Side-chain swaps in a minibinder against a bacterial PIN domain-containing protein

The target is a PIN domain-containing protein from bacteria, possibly one domain of a longer chain. The site is a mostly helical surface, rich in alanine, glycine and leucine, and bordered by two short loops.

The target sequence is: MNRFVLDTDVIVAAMRSPSGASAALLGAALDNKIVSLASVPLFFEYEAKCTMPIHWTAAGLTQKQAHVFVDGLAALIEPVKTHYLWRPMLRDPNDEMVLEAAVNGRANAIVTFNLRDYGTVPGTFNIEVLTPAIAIRRVRNE

The starting binder, 86 residues long, is: MKKSKEEIEELRKENKKAEKRLKKLFKKIKKALKKYKKENPGATIEEKFNFMMRLGLKGIADFPPGIRLFAFALLKEKIKEELEKE

The predicted pose of the binder on its target:
């Protein structure tokens, strides 16, 4: 079974585009077709972004409904313990947090729209970097 | 990603429709729970929760994926509230 860490941009896209590939990945997690992994810090970023007015307005949601969506994410996520001894390998601290969760959670892939930010670093841990479209296509073909 | 006002309004309509469908579904789930309790008088809170969630997930299976997660979260909240009355 695929074990993914979804970058925050994928989570926001899933909320804003409920029939898109990012949303389909959350549907796959609801159907137990994938495991969606997140550490506590990564999940706090999910919550912080999904509760921003610019994002829930674009999703056609109220503030209350955005918090409901976040509660759904919380129920869906398999938690990953964070290790603060992690040495930085990436330029952006938010990408570093995603990579750390993926390594500690034994993910086989990170799903993100920003492939370039990860370069070859995830590959050194046998972790792929996929777009949502490629990720959901893989899930549907397995 | 910048959306038009029309696109946002269509999403608002879809979300409102989903909530209306969910209210109707939850009424059916409450009715089914009453029957389930008569047939299973020793059922635990966990067993009642799982019974209601199973019916709820079945009832929302055809929702668009992102709306289905939203509906799932609403169902879970409403089911917990209902069982807290016991």

All structures here are models, so every effect on binding is a prediction rather than a measurement.

At the start, helix 3 of the binder lies across the target's helices, with binder L69 among several hydrophobic side chains and binder R68 paired with target D31. Binder helix 1 and the N-terminal loop reach the target around R16, P18 and A58 to L61. Each candidate makes one swap in the incumbent, the best design so far, and is judged against it. A swap is carried forward only if it improves the prediction.

1. L11Y, in binder helix 1, is expected to hurt binding severely. The leucine rests against target P18 and A59, whereas with tyrosine the binder cannot be placed reliably on the target. There are no new contacts to inspect, but a large, rigid ring may not fit the space that leucine fills.

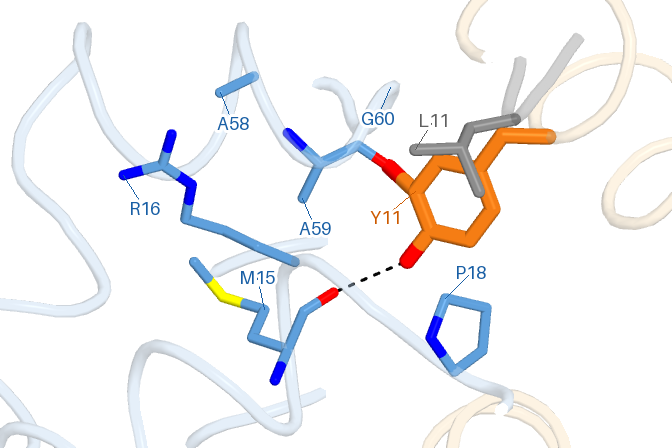
Binder swap L11Y, with the old side chain in gray, the new one in orange, and target residues including P18 and A59 in blue. The close-ups each come from a single predicted structure, whose polar contacts are dashed; only those that persist from model to model count as bonds in the text.

2. Swapping in a glutamate on helix 3, L69E, is expected to hurt. The leucine touches target L26, L30, F69, G72, L73 and L76. With glutamate the binder adopts a different pose, in which this residue meets target A48 instead. Burying a charge among nonpolar groups is costly, which probably explains the move.

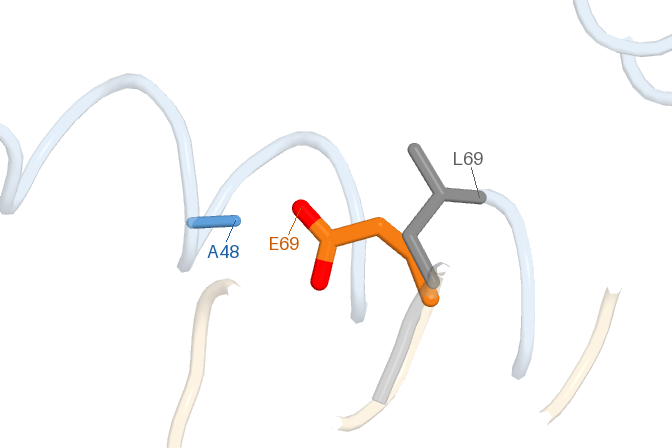
L69E beside target A48, with the old binder laid onto the new pose.

3. The helix 1 swap L11M is expected to hurt. Methionine touches target P18 and A59 just as leucine does, so the contacts alone do not explain the drop. Its flexible chain may be easier to accommodate than tyrosine, yet costlier to hold still than leucine.

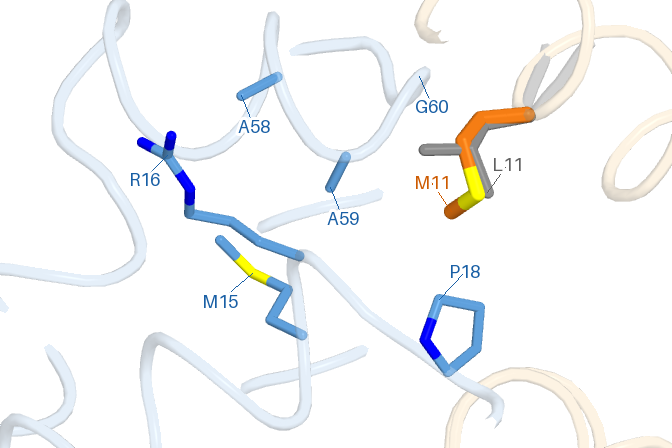
L11M with target R16, P18, A58 and A59.

4. With G66F, in helix 3, the swap is expected to hurt badly. The glycine makes a backbone-to-backbone hydrogen bond with target P18, and the phenylalanine version yields no trustworthy complex. Such a bond draws two main chains close together, likely leaving no room for a ring.

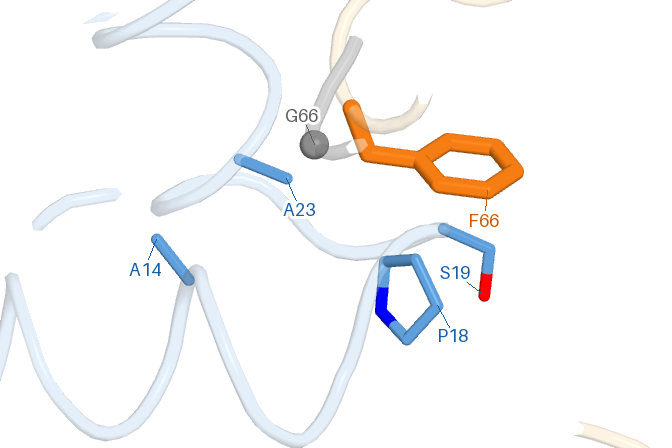
G66F with target A14, P18, S19 and A23.

5. At the binder's N-terminus, M1Y is expected to hurt. Methionine only grazes target R16, while tyrosine forms a backbone hydrogen bond with it. The contacts do not account for this result, a reminder that an added hydrogen bond need not improve a design.

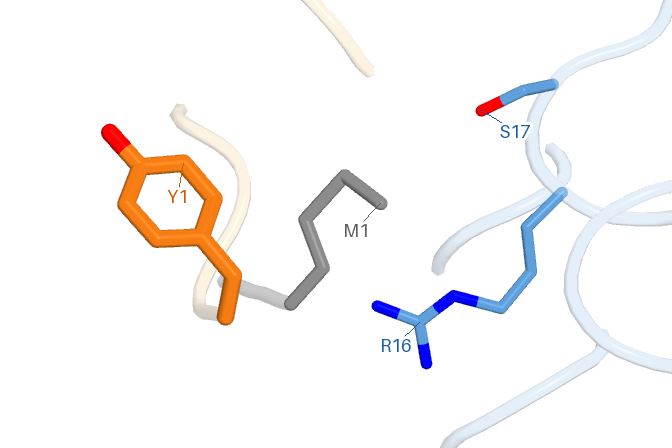
M1Y near target R16 and S17.

6. A73G, in helix 3, is expected to help, and this candidate becomes the incumbent. The alanine sits against target V68, whereas glycine only brushes target V68 and G72. Nearby, binder F72 gains contact with target G72, and binder L69 loses target L76. Glycine usually destabilizes a helix, but removing the methyl group here may let the binder and target helices settle closer together.

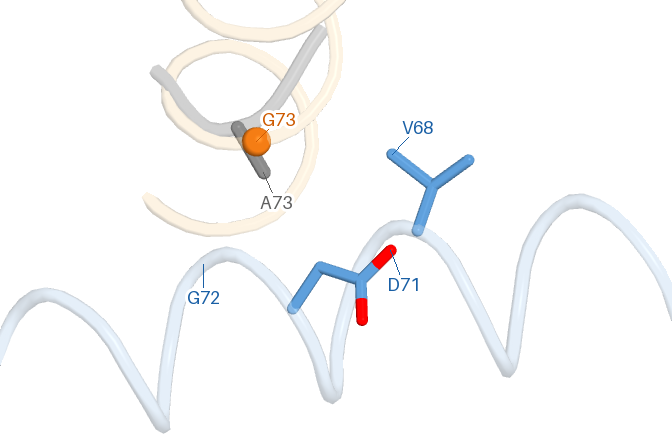
A73G with target V68, D71 and G72.

7. Placing an aromatic ring in helix 1 with R12F is expected to hurt greatly. Arginine lies against target G60. Phenylalanine keeps that contact and adds target L61, and binder K3 gains packing against target R16. These gains leave the poor outcome unexplained, although a position at the rim of the site may suit a charged, well-hydrated side chain.

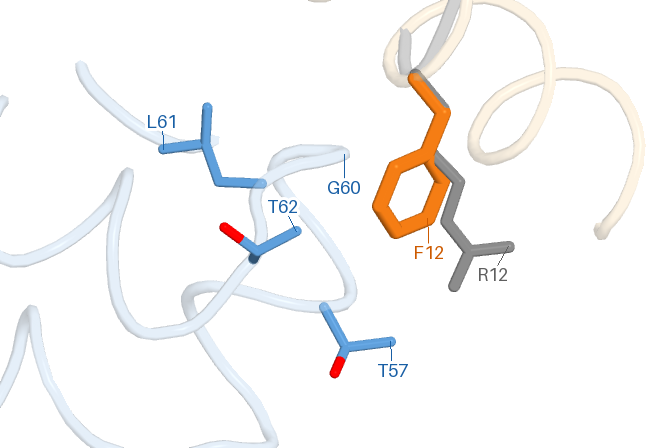
R12F with target T57, G60, L61 and T62.

8. R68Y, in helix 3, is expected to hurt severely. The arginine forms a salt bridge with target D31, hydrogen-bonds to the backbone of target G27 and leans on target L30. The tyrosine candidate has no dependable docked arrangement. A neutral ring cannot replace the charge pair, which may be the cause, along with its different shape.

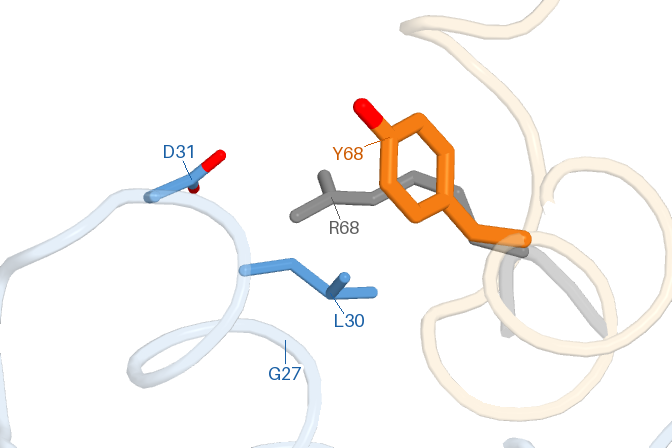
R68Y with target G27, L30 and D31.

9. In helix 2, I45F is expected to be roughly neutral, so the incumbent stays. Neither isoleucine nor phenylalanine makes a lasting contact with the target, consistent with a position away from the interface.

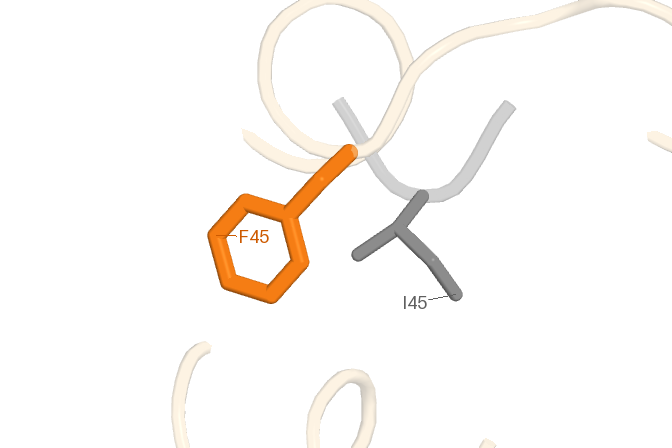
I45F, with no target residue close enough to be drawn.

10. The candidate carrying R12W in helix 1 is expected to suffer a large loss in binding. Tryptophan touches target G60 as arginine does, so the contacts again offer no explanation. Two aromatics have now fared poorly here, suggesting that arginine's charge or flexibility matters.

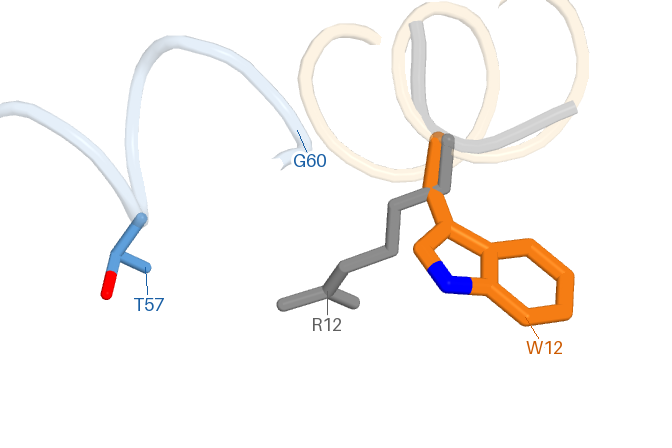
R12W near target T57 and G60.

11. F72L, in helix 3, is expected to hurt. Phenylalanine spans target L30, G72 and A75, while leucine reaches only target G72. Binder L69 regains target L76, but binder R68 loses its hydrogen bond to the backbone of target G27. In this setting, the smaller side chain seems to give up more than its neighbors recover.

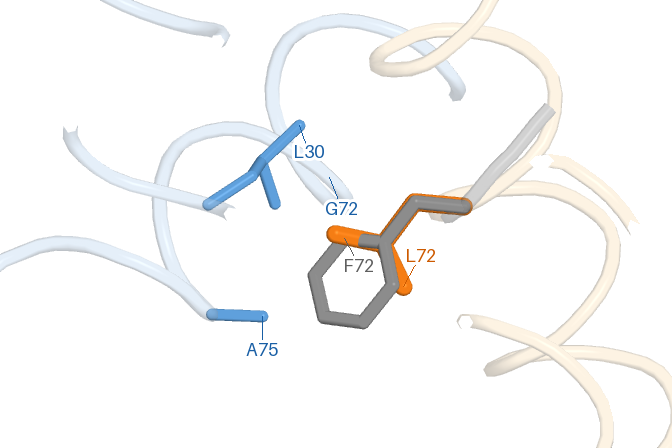
F72L with target L30, G72 and A75.

12. Exchanging one isomer for another in helix 3, L69I is expected to help, and it joins A73G in the incumbent. Isoleucine keeps target L26, L30, F69 and G72, and trades target L73 for L76. The gain comes even though binder R68 loses its hydrogen bond to target G27. Unlike glutamate, isoleucine preserves the hydrophobic character, and its branch nearer the backbone may fit this patch better than leucine's.

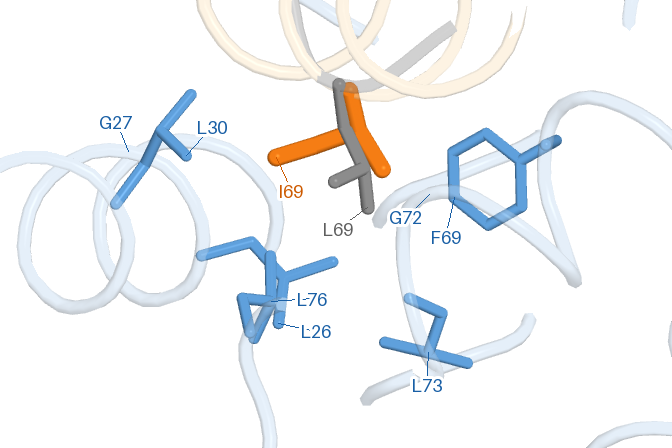
L69I among target L26, L30, F69, G72, L73 and L76.

13. In the N-terminal loop, K3L is expected to hurt sharply. Lysine hydrogen-bonds to the backbones of target R16 and A58 and lies against both residues, while leucine makes only glancing contact with them. Leucine has no side-chain donor to offer backbone carbonyls, so the swap probably removes an anchor at this end of the site.

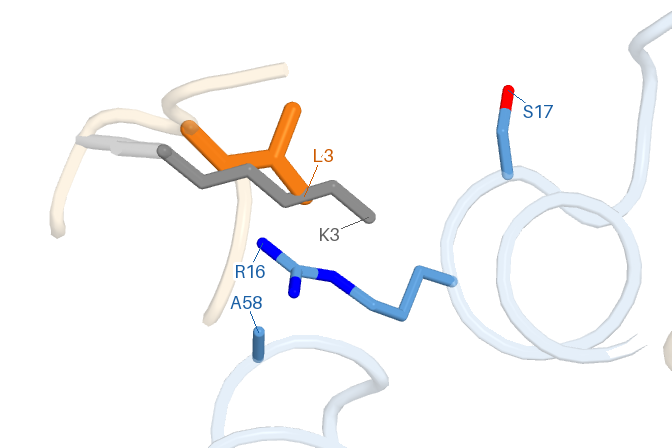
K3L with target R16, S17 and A58.

14. G73R, in helix 3, is expected to hurt a great deal. Glycine just skims target V68 and G72, and with arginine no convincing bound pose emerges. Glycine also outperforms alanine here, so the simplest reading is that this position has very little room.

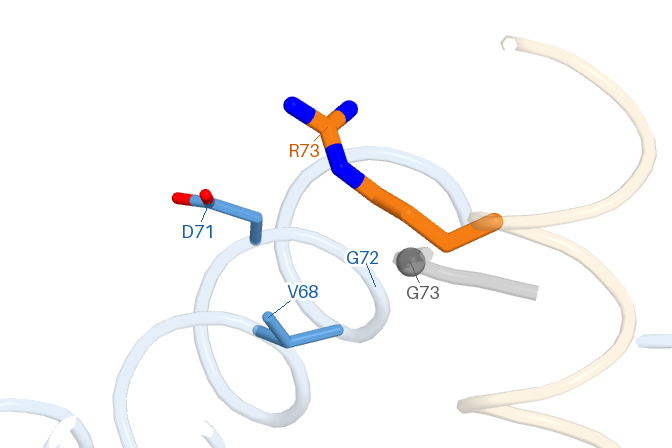
G73R with target V68, D71 and G72.

15. Little change is expected from F70Y in helix 3, and the swap is not kept. Both rings lie against target Q65 and V68, though binder N15 loses its hydrogen bond to the backbone of target A59. The added hydroxyl appears to be tolerated without finding a partner on the target.

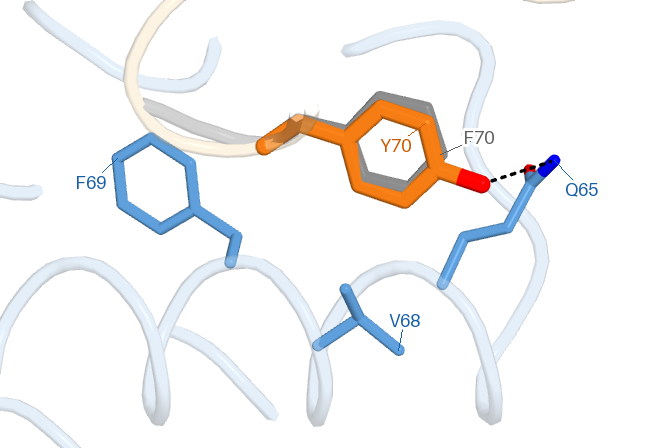
F70Y with target Q65, V68 and F69.

16. P65V, early in helix 3, is expected to hurt heavily. Proline nestles against target A23 and A24, whereas valine is only loosely in touch with target P18, A23, A24 and G27. Binder I67 also loses contact with target P18. The compact proline ring may both match this alanine surface and hold the neighboring backbone in place.

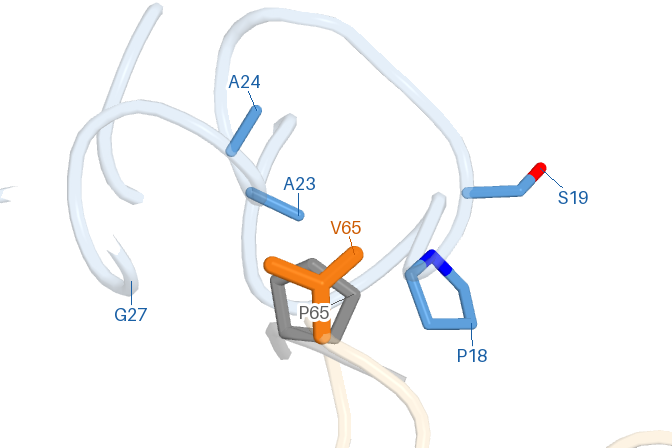
P65V with target P18, A23, A24 and G27.

17. F72L, now made in a helix 3 that carries I69, is expected to help, and the candidate becomes the incumbent. Leucine gives up target L30 but keeps both target G72 and A75. Binder I69 gains target L73, and binder K76 forms a hydrogen bond to the backbone of target D71. The same swap is unfavorable in candidate 11, and the two backgrounds differ only at binder position 69. Isoleucine there plausibly lets the helix settle into a fit that suits the smaller residue at 72.

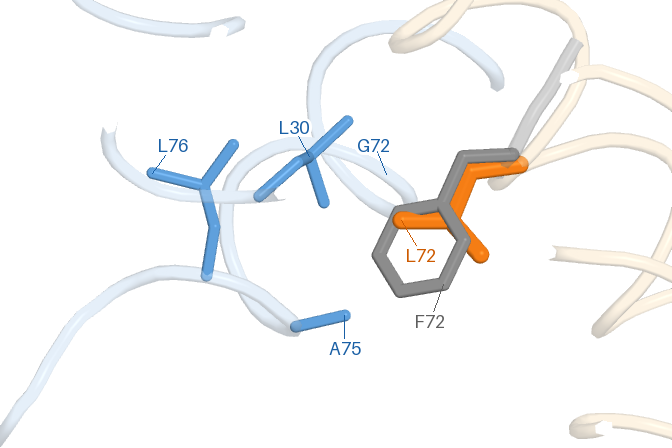
F72L with target L30, G72, A75 and L76.

The best design overall is candidate 17, which combines A73G, L69I and F72L. It is predicted to bind far better than the starting design, and its interface is modeled with confidence.

Its sequence is: MKKSKEEIEELRKENKKAEKRLKKLFKKIKKALKKYKKENPGATIEEKFNFMMRLGLKGIADFPPGIRIFALGLLKEKIKEELEKE

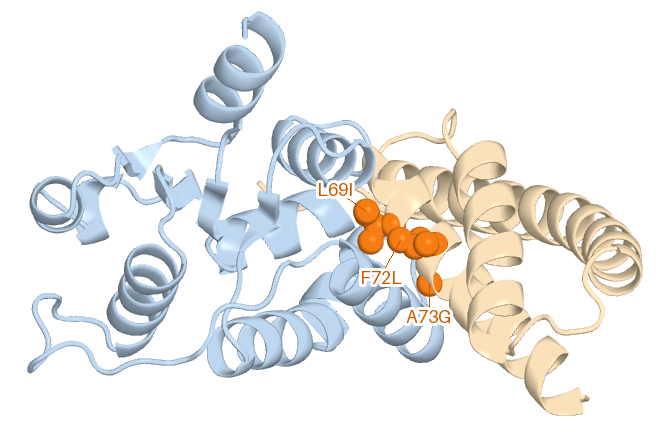
The whole final complex, with the target in pale blue, the binder in pale orange, and the side chains that differ from the start as orange spheres.

Against this target, the predictions favor a closely fitting helix with modestly sized hydrophobic side chains. Binder position 69 is its center, and isoleucine is the best residue tried against target L26, L30, F69, G72, L73 and L76. Leucine is preferred at binder 72 only once that isoleucine is present, so the two positions are best judged together. Where the chains approach closely, the models favor glycine at binder 66 and 73 and proline at 65, while binder 70 accepts either phenylalanine or tyrosine.

Around that center, the predictions favor keeping binder K3 for hydrogen bonds to the target backbone, binder R68 for its salt bridge with target D31, binder L11 against target P18 and A59, and binder R12 beside target G60. Binder N15 and E19 add hydrogen bonds, though neither is varied here. The models disfavor a negative charge at binder 69, bulk at 66 or 73, a nonpolar replacement for the lysine at 3, and the aromatic rings tried at 1, 11, 12 and 68.